Scientist: The target is a probable Hpt-domain signal transduction protein from Idiomarina: MSSNSAQIDFNRGLRHCDNQHSLYREVLNCYLEQFAPLLNTEDLLEDVEAARLKLHTLKSLSATIGATDLSLLAAQLFKDWQLKTYEQRIEAVTQVNAELAAVNEKIASYCNDVVPDD

The starting design is an antibody Fv, numbered sequentially along each chain: VH: QVQLVESGGGVVRPGRSLRLSCAASGFTFSRYRFNWVRQAPGKGLEWVAYIFQATNIKYYRDSVKGRFTISRDDSKNTLYLQMNSLRTEDTAVYYCARFKRPLAPYLELNDDSYVWGLGTTVTVSS VL: DIVMTQSPLSLSVTPGEPASISCRSSQSLLNIFGDDQLDWYLQKPGHSPQLLIYLVSNLFSGVPDRFSGSGSGTEYTLKISRVEAEDVGVYYCMQQLHGRATFGQGTKLEIK

In silico complex, binder last:
């Protein structure tokens, strides 16, 4: 697992948004809408195509906001999902969820430190 | 069935207050952000405010900032708009709405749905 | 705020003929995922708005395929290949790129 200091790089994410703070905060809010509920292992196991779509989304959104390590974890899981056993899928989702929970906490703290209206 | 129902409109004099309510049913209210949109008689649609799932994240159009307060009570599945210091230019039909919020065609968040209420009428006249 | 400008503001069409409505934004609507975040709504007389098209060109469920959308950058077009009586109403383009929505002025479509 990469270090906590690299969980999310807000400066990198902001640069992806041309340093437009309102746009970056909207993107972070969209991320929380999608991923504050962590990945549900049972849901991912029930529908392979839905699982792959969810993991692709996590990969893309995480890279965009500056959560590079989480994006790489999601990319590996997306690539190898159909090749994993049931137990391997559970372990991989548990690992991704641990990193995702940490990223979500950082996002919530970041967004709460600044009130965008007023 | 997914539904939003507004209430609390009426006729008031300038400077008075009204509180609009928007009752939601048929979906998990806490998962969504909500908007108020208004439409003056014979005019177009005008966004007023929205509130995020986290209730301290709120945005307002400039002309209502400081006078209107959007809020939500997730335990009651209800969205609110407190309208203070009403002006004649606030006269409109007020809709509550859950917008479809796609980031990309393949990144749809929920059941592909959106919903608007039928609106409630606010008339501010002397 | 991003200003949305529609043209024409009024359109009178013979049934069965095509219609085209333009929308221009005051700045780019390209989101960070590479999609222009532009939607089209129809408000029929006496009704609340209904979604026709999202992300420029994607038809919402149940919308007839005679509706289509195109465009990029700051210029977008809604087309109706053959106008029907049920298409009467006011058409709005809308964006919510920064979370705050703005609408075009509306284009009223009538049948001759």
């Amino acid at each position: 697992m990469s270090s906590n200091s690299a969980q999310i790089d807000f400066n990198r994410g902001l640069r992806h948004c041309d340093n437009q703070h309102s746009l970056y905060r909207e993107v972070l809010n969209c991320y929380l809408e999608q991923f504050a509920p962590l990945l549900n292992t049972e849901d991912l196991l029930e529908d392979v195509e839905a699982a792959r779509l969810k993991l692709h989304t996590l990969k893309s959104l995480s890279a965009t906001i500056g959560a590079t390590d989480l994006s790489l974890l999601a990319a590996q899981l997306f690539k190898d999902w159909q090749l994993k056993t049931y137990e391997q899928r559970i372990e991989a989702v548990t690992q991704v969820n641990a990193e995702l929970a940490a990223v979500n906490e950082k996002i919530a703290s970041y967004c709460n430190d600044v009130v965008p209206d007023d | 069935q997914v539904q939003l129902v507004e209430s609390g409109g009426g006729v008031v004099r300038p400077g008075r207050s009204l509180r609009l309510s928007c009752a939601a049913s048929g979906f998990t209210f806490s998962r969504y952000r909500f908007n108020w949109v208004r439409q003056a008689p014979g005019k177009g649609l005008e966004w007023v405010a929205y509130i995020f799932q986290a209730t301290n994240i709120k945005y307002y159009r400039d002309s209502v900032k400081g006078r209107f307060t959007i809020s939500r009570d997730d335990s009651k599945n209800t969205l609110y708009l407190q309208m203070n210091s009403l002006r004649t230019e606030d006269t409109a039909v007020y809709y509550c709405a859950r917008f479809k919020r796609p980031l990309a065609p393949y990144l749809e968040l929920n059941d592909d749905s959106y919903v608007w209420g039928l609106g409630t009428t606010v008339t501010v006249s002397s | 705020d991003i200003v949305m400008t529609q043209s024409p503001l009024s359109l009178s069409v013979t049934p069965g003929e095509p219609a085209s409505i333009s929308c221009r934004s005051s700045q780019s609507l390209l989101n960070i995922f590479g999609d222009d975040q532009l939607d089209w709504y129809l408000q029929k007389p006496g009704h609340s708005p209904q979604l026709l098209i999202y992300l420029v060109s994607n038809l919402f469920s149940g919308v007839p395929d005679r509706f289509s959308g195109s465009g990029s950058g700051t210029e977008y077009t809604l087309k109706i290949s053959r106008v029907e009586a049920e298409d009467v109403g006011v058409y709005y383009c809308m964006q919510q790129l920064h979370g705050r929505a703005t609408f075009g002025q509306g284009t009223k479509l009538e049948i001759k």

How does it sit?

Colleague: Every structure and outcome here is computed, not measured. Heavy R33 and R101 form salt bridges with target E26 and E33, and heavy Q53 hydrogen-bonds to that same E33. Light I32 and F33 cover a largely nonpolar patch: target C17, V27, L61 and T64.

Scientist: Heavy A54 in CDR-H2 has no steady contact; light H98 in CDR-L3 hydrogen-bonds to target S22 and touches L23. Does heavy A54->Y + light H98->I gain or lose affinity?

Colleague: It likely gains, and becomes the template. The tyrosine lies against target L32, E33 and A36, and the isoleucine against S22. Heavy N56 picks up target N112, while heavy R101 loses its bridge to target E33. The ring plausibly fills unused space, though either swap could be responsible.

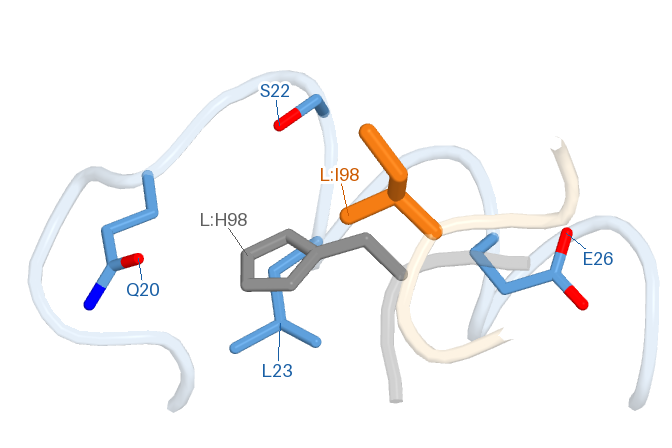
Light H98->I, old side chain gray and new orange, with target Q20, S22, L23 and E26 in blue. The close-ups each come from a single predicted structure, whose polar contacts are dashed; the text goes by what most predictions agree on, which may be fewer bonds.

Scientist: Heavy Y106 in CDR-H3 contacts target L53, H56 and T57; light F33 in CDR-L1 covers target L61 and T64. True or false: heavy Y106->S + light F33->S weakens binding.

Colleague: True, predicted binding weakens, so the template stays. Neither serine holds a contact, probably being too small to replace a ring.

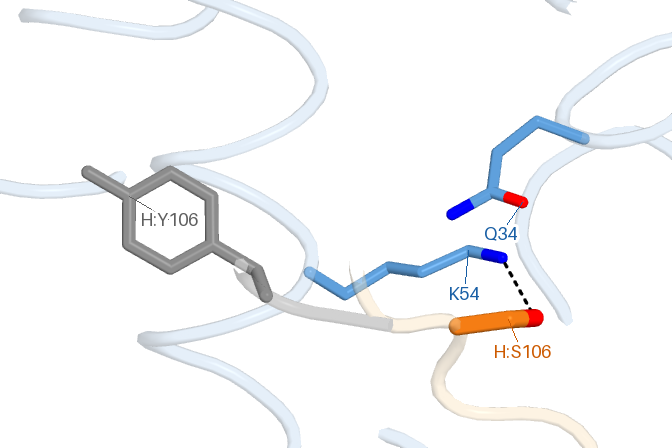
Heavy Y106->S near target Q34 and K54, with the old binder laid onto the new pose.

Scientist: Heavy R33 in CDR-H1 bridges target E26 and E33; heavy L107 in CDR-H3 touches target Q34. Is heavy R33->K + heavy L107->F stronger than the template?

Colleague: No, it is predicted to be weaker. The phenylalanine adds target K54 and T57, but the lysine bridges only E33. Arginine's broader charged group may be needed to span both glutamates, though that swap is not isolated.

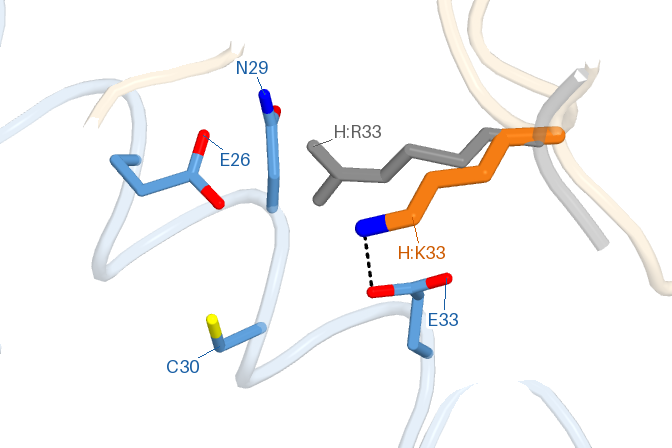
Heavy R33->K with target E26, N29, C30 and E33.

Scientist: In CDR-H2, heavy Y54 rests on target L32, E33 and A36, and heavy T55 on target A108 and C111. What does heavy Y54->G + heavy T55->A do to complex formation?

Colleague: It is predicted to be strongly disfavoured. No reliable pose emerges, so I can only infer that trimming both side chains removes important packing.

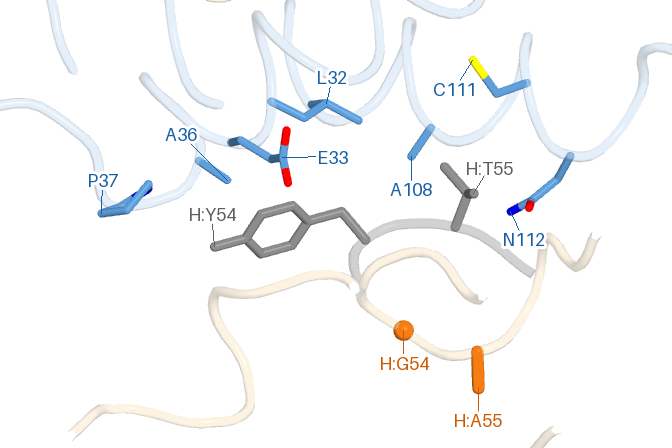
Heavy Y54->G + heavy T55->A laid onto the earlier pose, near target L32, E33, A36, A108 and C111.

Scientist: Heavy I57, also in CDR-H2, touches target C111. Is heavy I57->M likely to gain or lose affinity?

Colleague: Likely neither; affinity probably holds, and the template keeps isoleucine. Methionine meets the same cysteine, apparently an even exchange of nonpolar side chains.

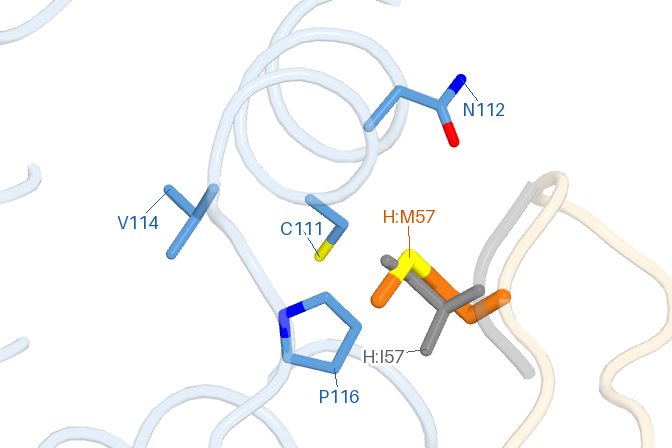
Heavy I57->M with target C111, N112, V114 and P116.

Scientist: Heavy R101 in CDR-H3 now only grazes target C30. True or false: heavy R101->K makes a weaker binder.

Colleague: False, it is modelled as stronger and becomes the template. Lysine settles against target E33, and heavy Y59 reaches target P116, although contacts with target C30, L53 and T64 drop away elsewhere. The slimmer positive side chain may fit better beside the glutamate, though no salt bridge appears.

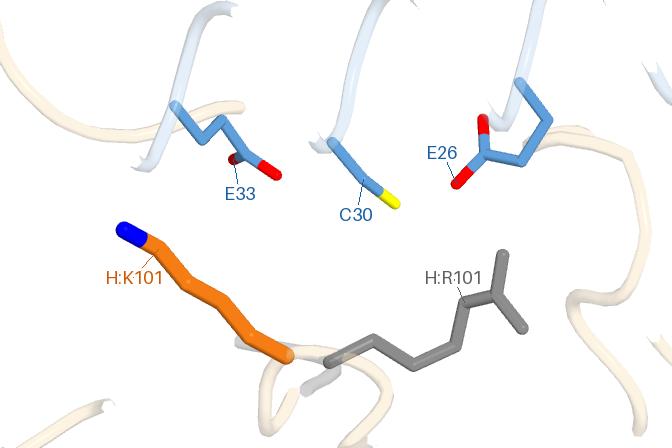
Heavy R101->K with target E26, C30 and E33.

Scientist: Heavy Q53 in CDR-H2 hydrogen-bonds to target E33. Heavy Y106 now has a backbone hydrogen bond with target T57 and touches S60 and L61. Does heavy Q53->P + heavy Y106->D bind more strongly than the template?

Colleague: No, it is expected to be far weaker. Proline only brushes target E33, and aspartate finds no steady partner. Proline cannot donate glutamine's hydrogen bond, which may explain part of the loss.

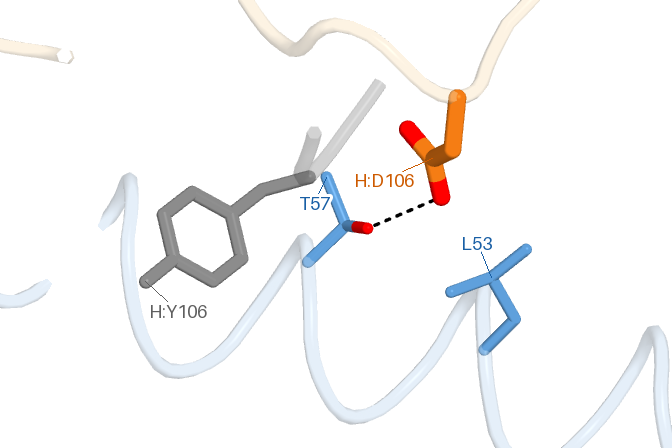
Heavy Y106->D near target L53 and T57, with the old binder laid onto the new pose.

Scientist: Heavy Y54 still covers target L32, E33 and A36, while heavy L107 meets target Q34 and L61. Predict how heavy Y54->G + heavy L107->A affects complex formation.

Colleague: The prediction strongly disfavours it, with no dependable pose. Both variants with glycine at heavy 54 fare badly, suggesting the ring matters, but each carries another swap.

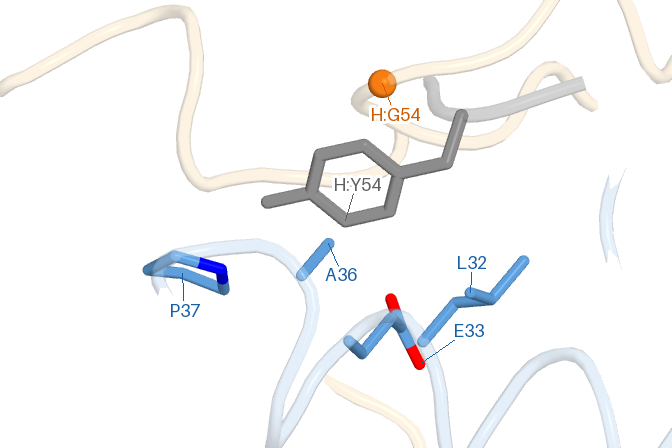
Heavy Y54->G laid onto the earlier pose, near target L32, E33, A36 and P37.

Scientist: Heavy R31 in CDR-H1 leans on target P37, and heavy Y106 contacts target T57, S60 and L61. Would heavy R31->Y + heavy Y106->L gain or lose affinity?

Colleague: It likely loses a great deal. Neither new residue keeps a contact, and the pose shifts. Hydrogen bonds form elsewhere, but heavy R33 loses target E26 and heavy Q53 its hydrogen bond to target E33. Disturbing those polar anchors may be the cost.

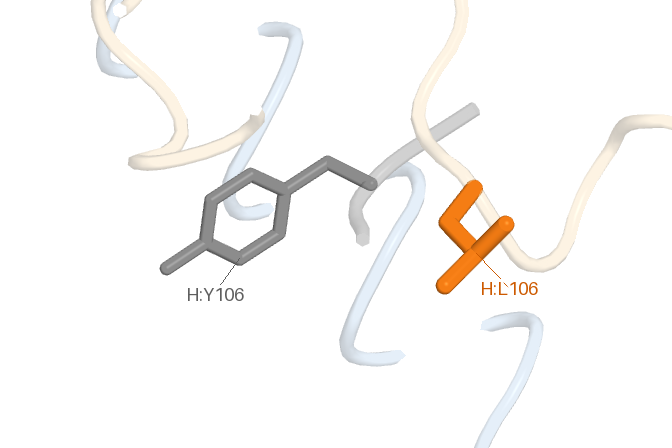
Heavy Y106->L, with the old binder laid onto the new pose and no target residue close enough to draw.

Scientist: Heavy R33 pairs with target E26 and E33, and heavy K101 lies against the latter. True or false: heavy R33->K + heavy K101->H weakens binding.

Colleague: True, computed binding is far weaker. Lysine again bridges only target E33, which the shorter, mostly neutral histidine scarcely reaches. This acidic patch seems to prefer long, positive side chains.

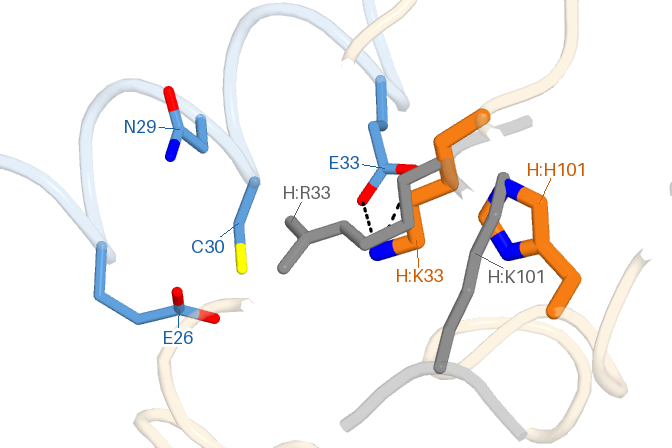
Heavy R33->K + heavy K101->H with target E26, N29, C30 and E33.

Scientist: Heavy L103 in CDR-H3 currently has no lasting contact. Is heavy L103->F a stronger binder than the template?

Colleague: No, it is predicted to be about equivalent, and is not kept. The ring reaches target C30 and L61, but that extra packing brings no clear benefit.

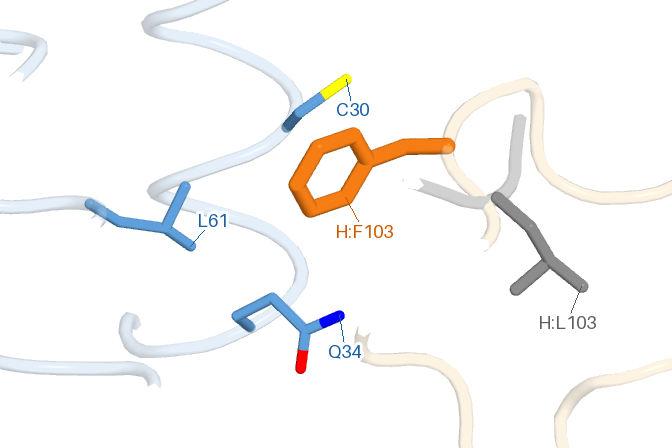
Heavy L103->F with target C30, Q34 and L61.

Scientist: So heavy L103 remains unengaged, with heavy Y106 on target T57, S60 and L61. What is the outlook for complex formation with heavy L103->F + heavy Y106->E?

Colleague: It is predicted to be favoured, making this the template. Phenylalanine contacts target C30, Q34, T57 and L61, while glutamate merely skims L53. Heavy P105 gains target Q34. Since phenylalanine alone changes little, replacing the tyrosine may free room for it. The contacts show no role for the new charge.

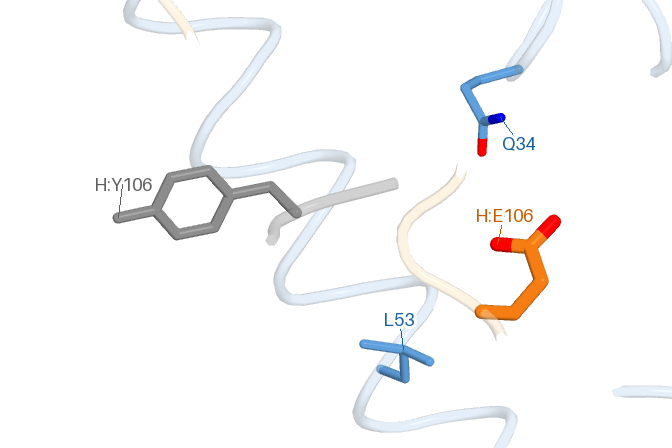
Heavy Y106->E near target Q34 and L53, with the old binder laid onto the new pose.

Scientist: Heavy P102 in CDR-H3 sits on target C30, and light L97 in CDR-L3 on target L23. Does affinity rise or fall with heavy P102->M + light L97->N?

Colleague: It likely falls sharply. Methionine holds no contact, asparagine hardly reaches target E26, and light I32 loses target H16 and C17. Proline may brace the loop, and a polar amide probably suits the target's leucine poorly.

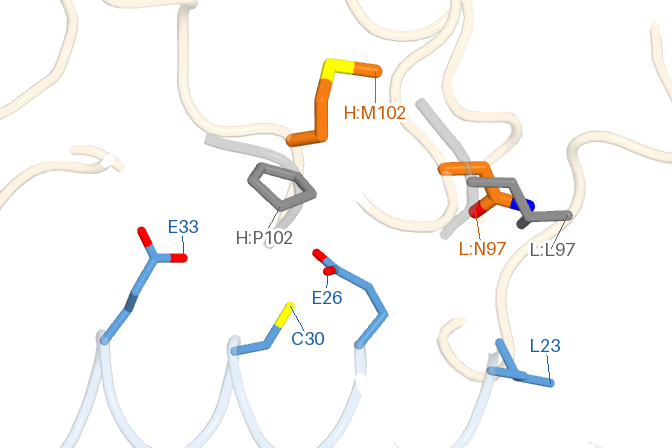
Heavy P102->M + light L97->N with target L23, E26, C30 and E33.

Scientist: Heavy T55 nestles against target A108 and C111; heavy E106 grazes target L53. True or false: heavy T55->L + heavy E106->D weakens binding.

Colleague: True, it is predicted to be much weaker, with no trustworthy pose to explain why. Leucine might crowd its site, or aspartate might reshape CDR-H3.

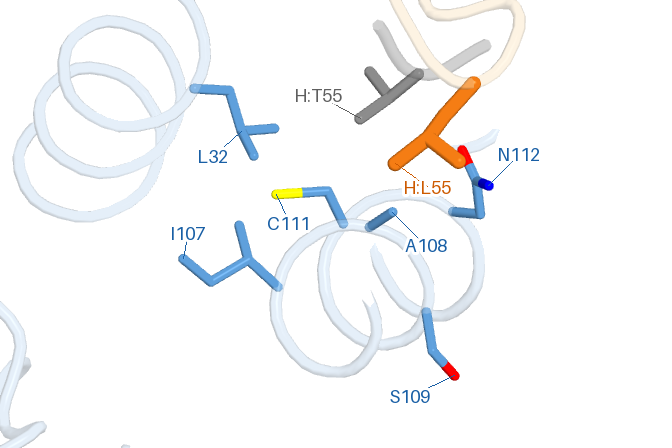
Heavy T55->L laid onto the earlier pose, near target L32, A108, C111 and N112.

Scientist: Which design is best overall?

Colleague: The one carrying heavy A54->Y + heavy R101->K + heavy L103->F + heavy Y106->E + light H98->I. Its interface is confidently modelled, and its predicted binding is far better than the start's: VH: QVQLVESGGGVVRPGRSLRLSCAASGFTFSRYRFNWVRQAPGKGLEWVAYIFQYTNIKYYRDSVKGRFTISRDDSKNTLYLQMNSLRTEDTAVYYCARFKKPFAPELELNDDSYVWGLGTTVTVSS VL: DIVMTQSPLSLSVTPGEPASISCRSSQSLLNIFGDDQLDWYLQKPGHSPQLLIYLVSNLFSGVPDRFSGSGSGTEYTLKISRVEAEDVGVYYCMQQLIGRATFGQGTKLEIK

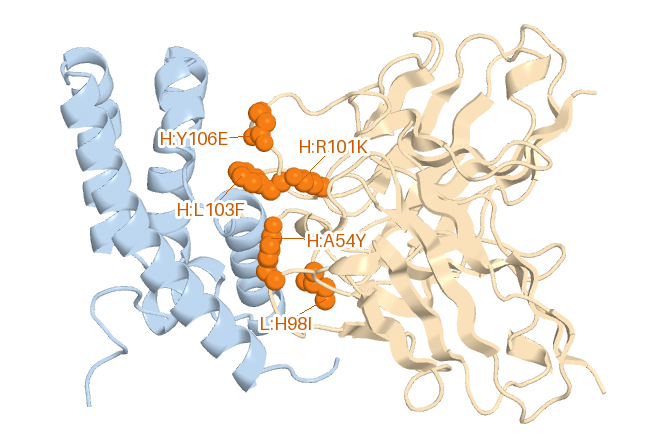
The whole final complex, target pale blue and binder pale orange, with side chains that differ from the start as orange spheres.

Scientist: What does this target want from a binder?

Colleague: The predictions favour positive and hydrogen-bonding partners for target E26 and E33: arginine at heavy 33, glutamine at heavy 53 and lysine at heavy 101. Around these they favour close packing, with heavy Y54 on target L32 and A36, compact heavy T55 on target A108 and C111, and heavy P102 on target C30. A ring at heavy 103 covers target C30 and L61, but helps only alongside heavy E106. Nonpolar light I32, F33, L97 and I98 cover the surface around target C17, L23 and L61.

They disfavour shrinking the rings at heavy 54 and light 33, losing the bridge to target E26, or adding or removing loop prolines, although those warnings all come from paired swaps.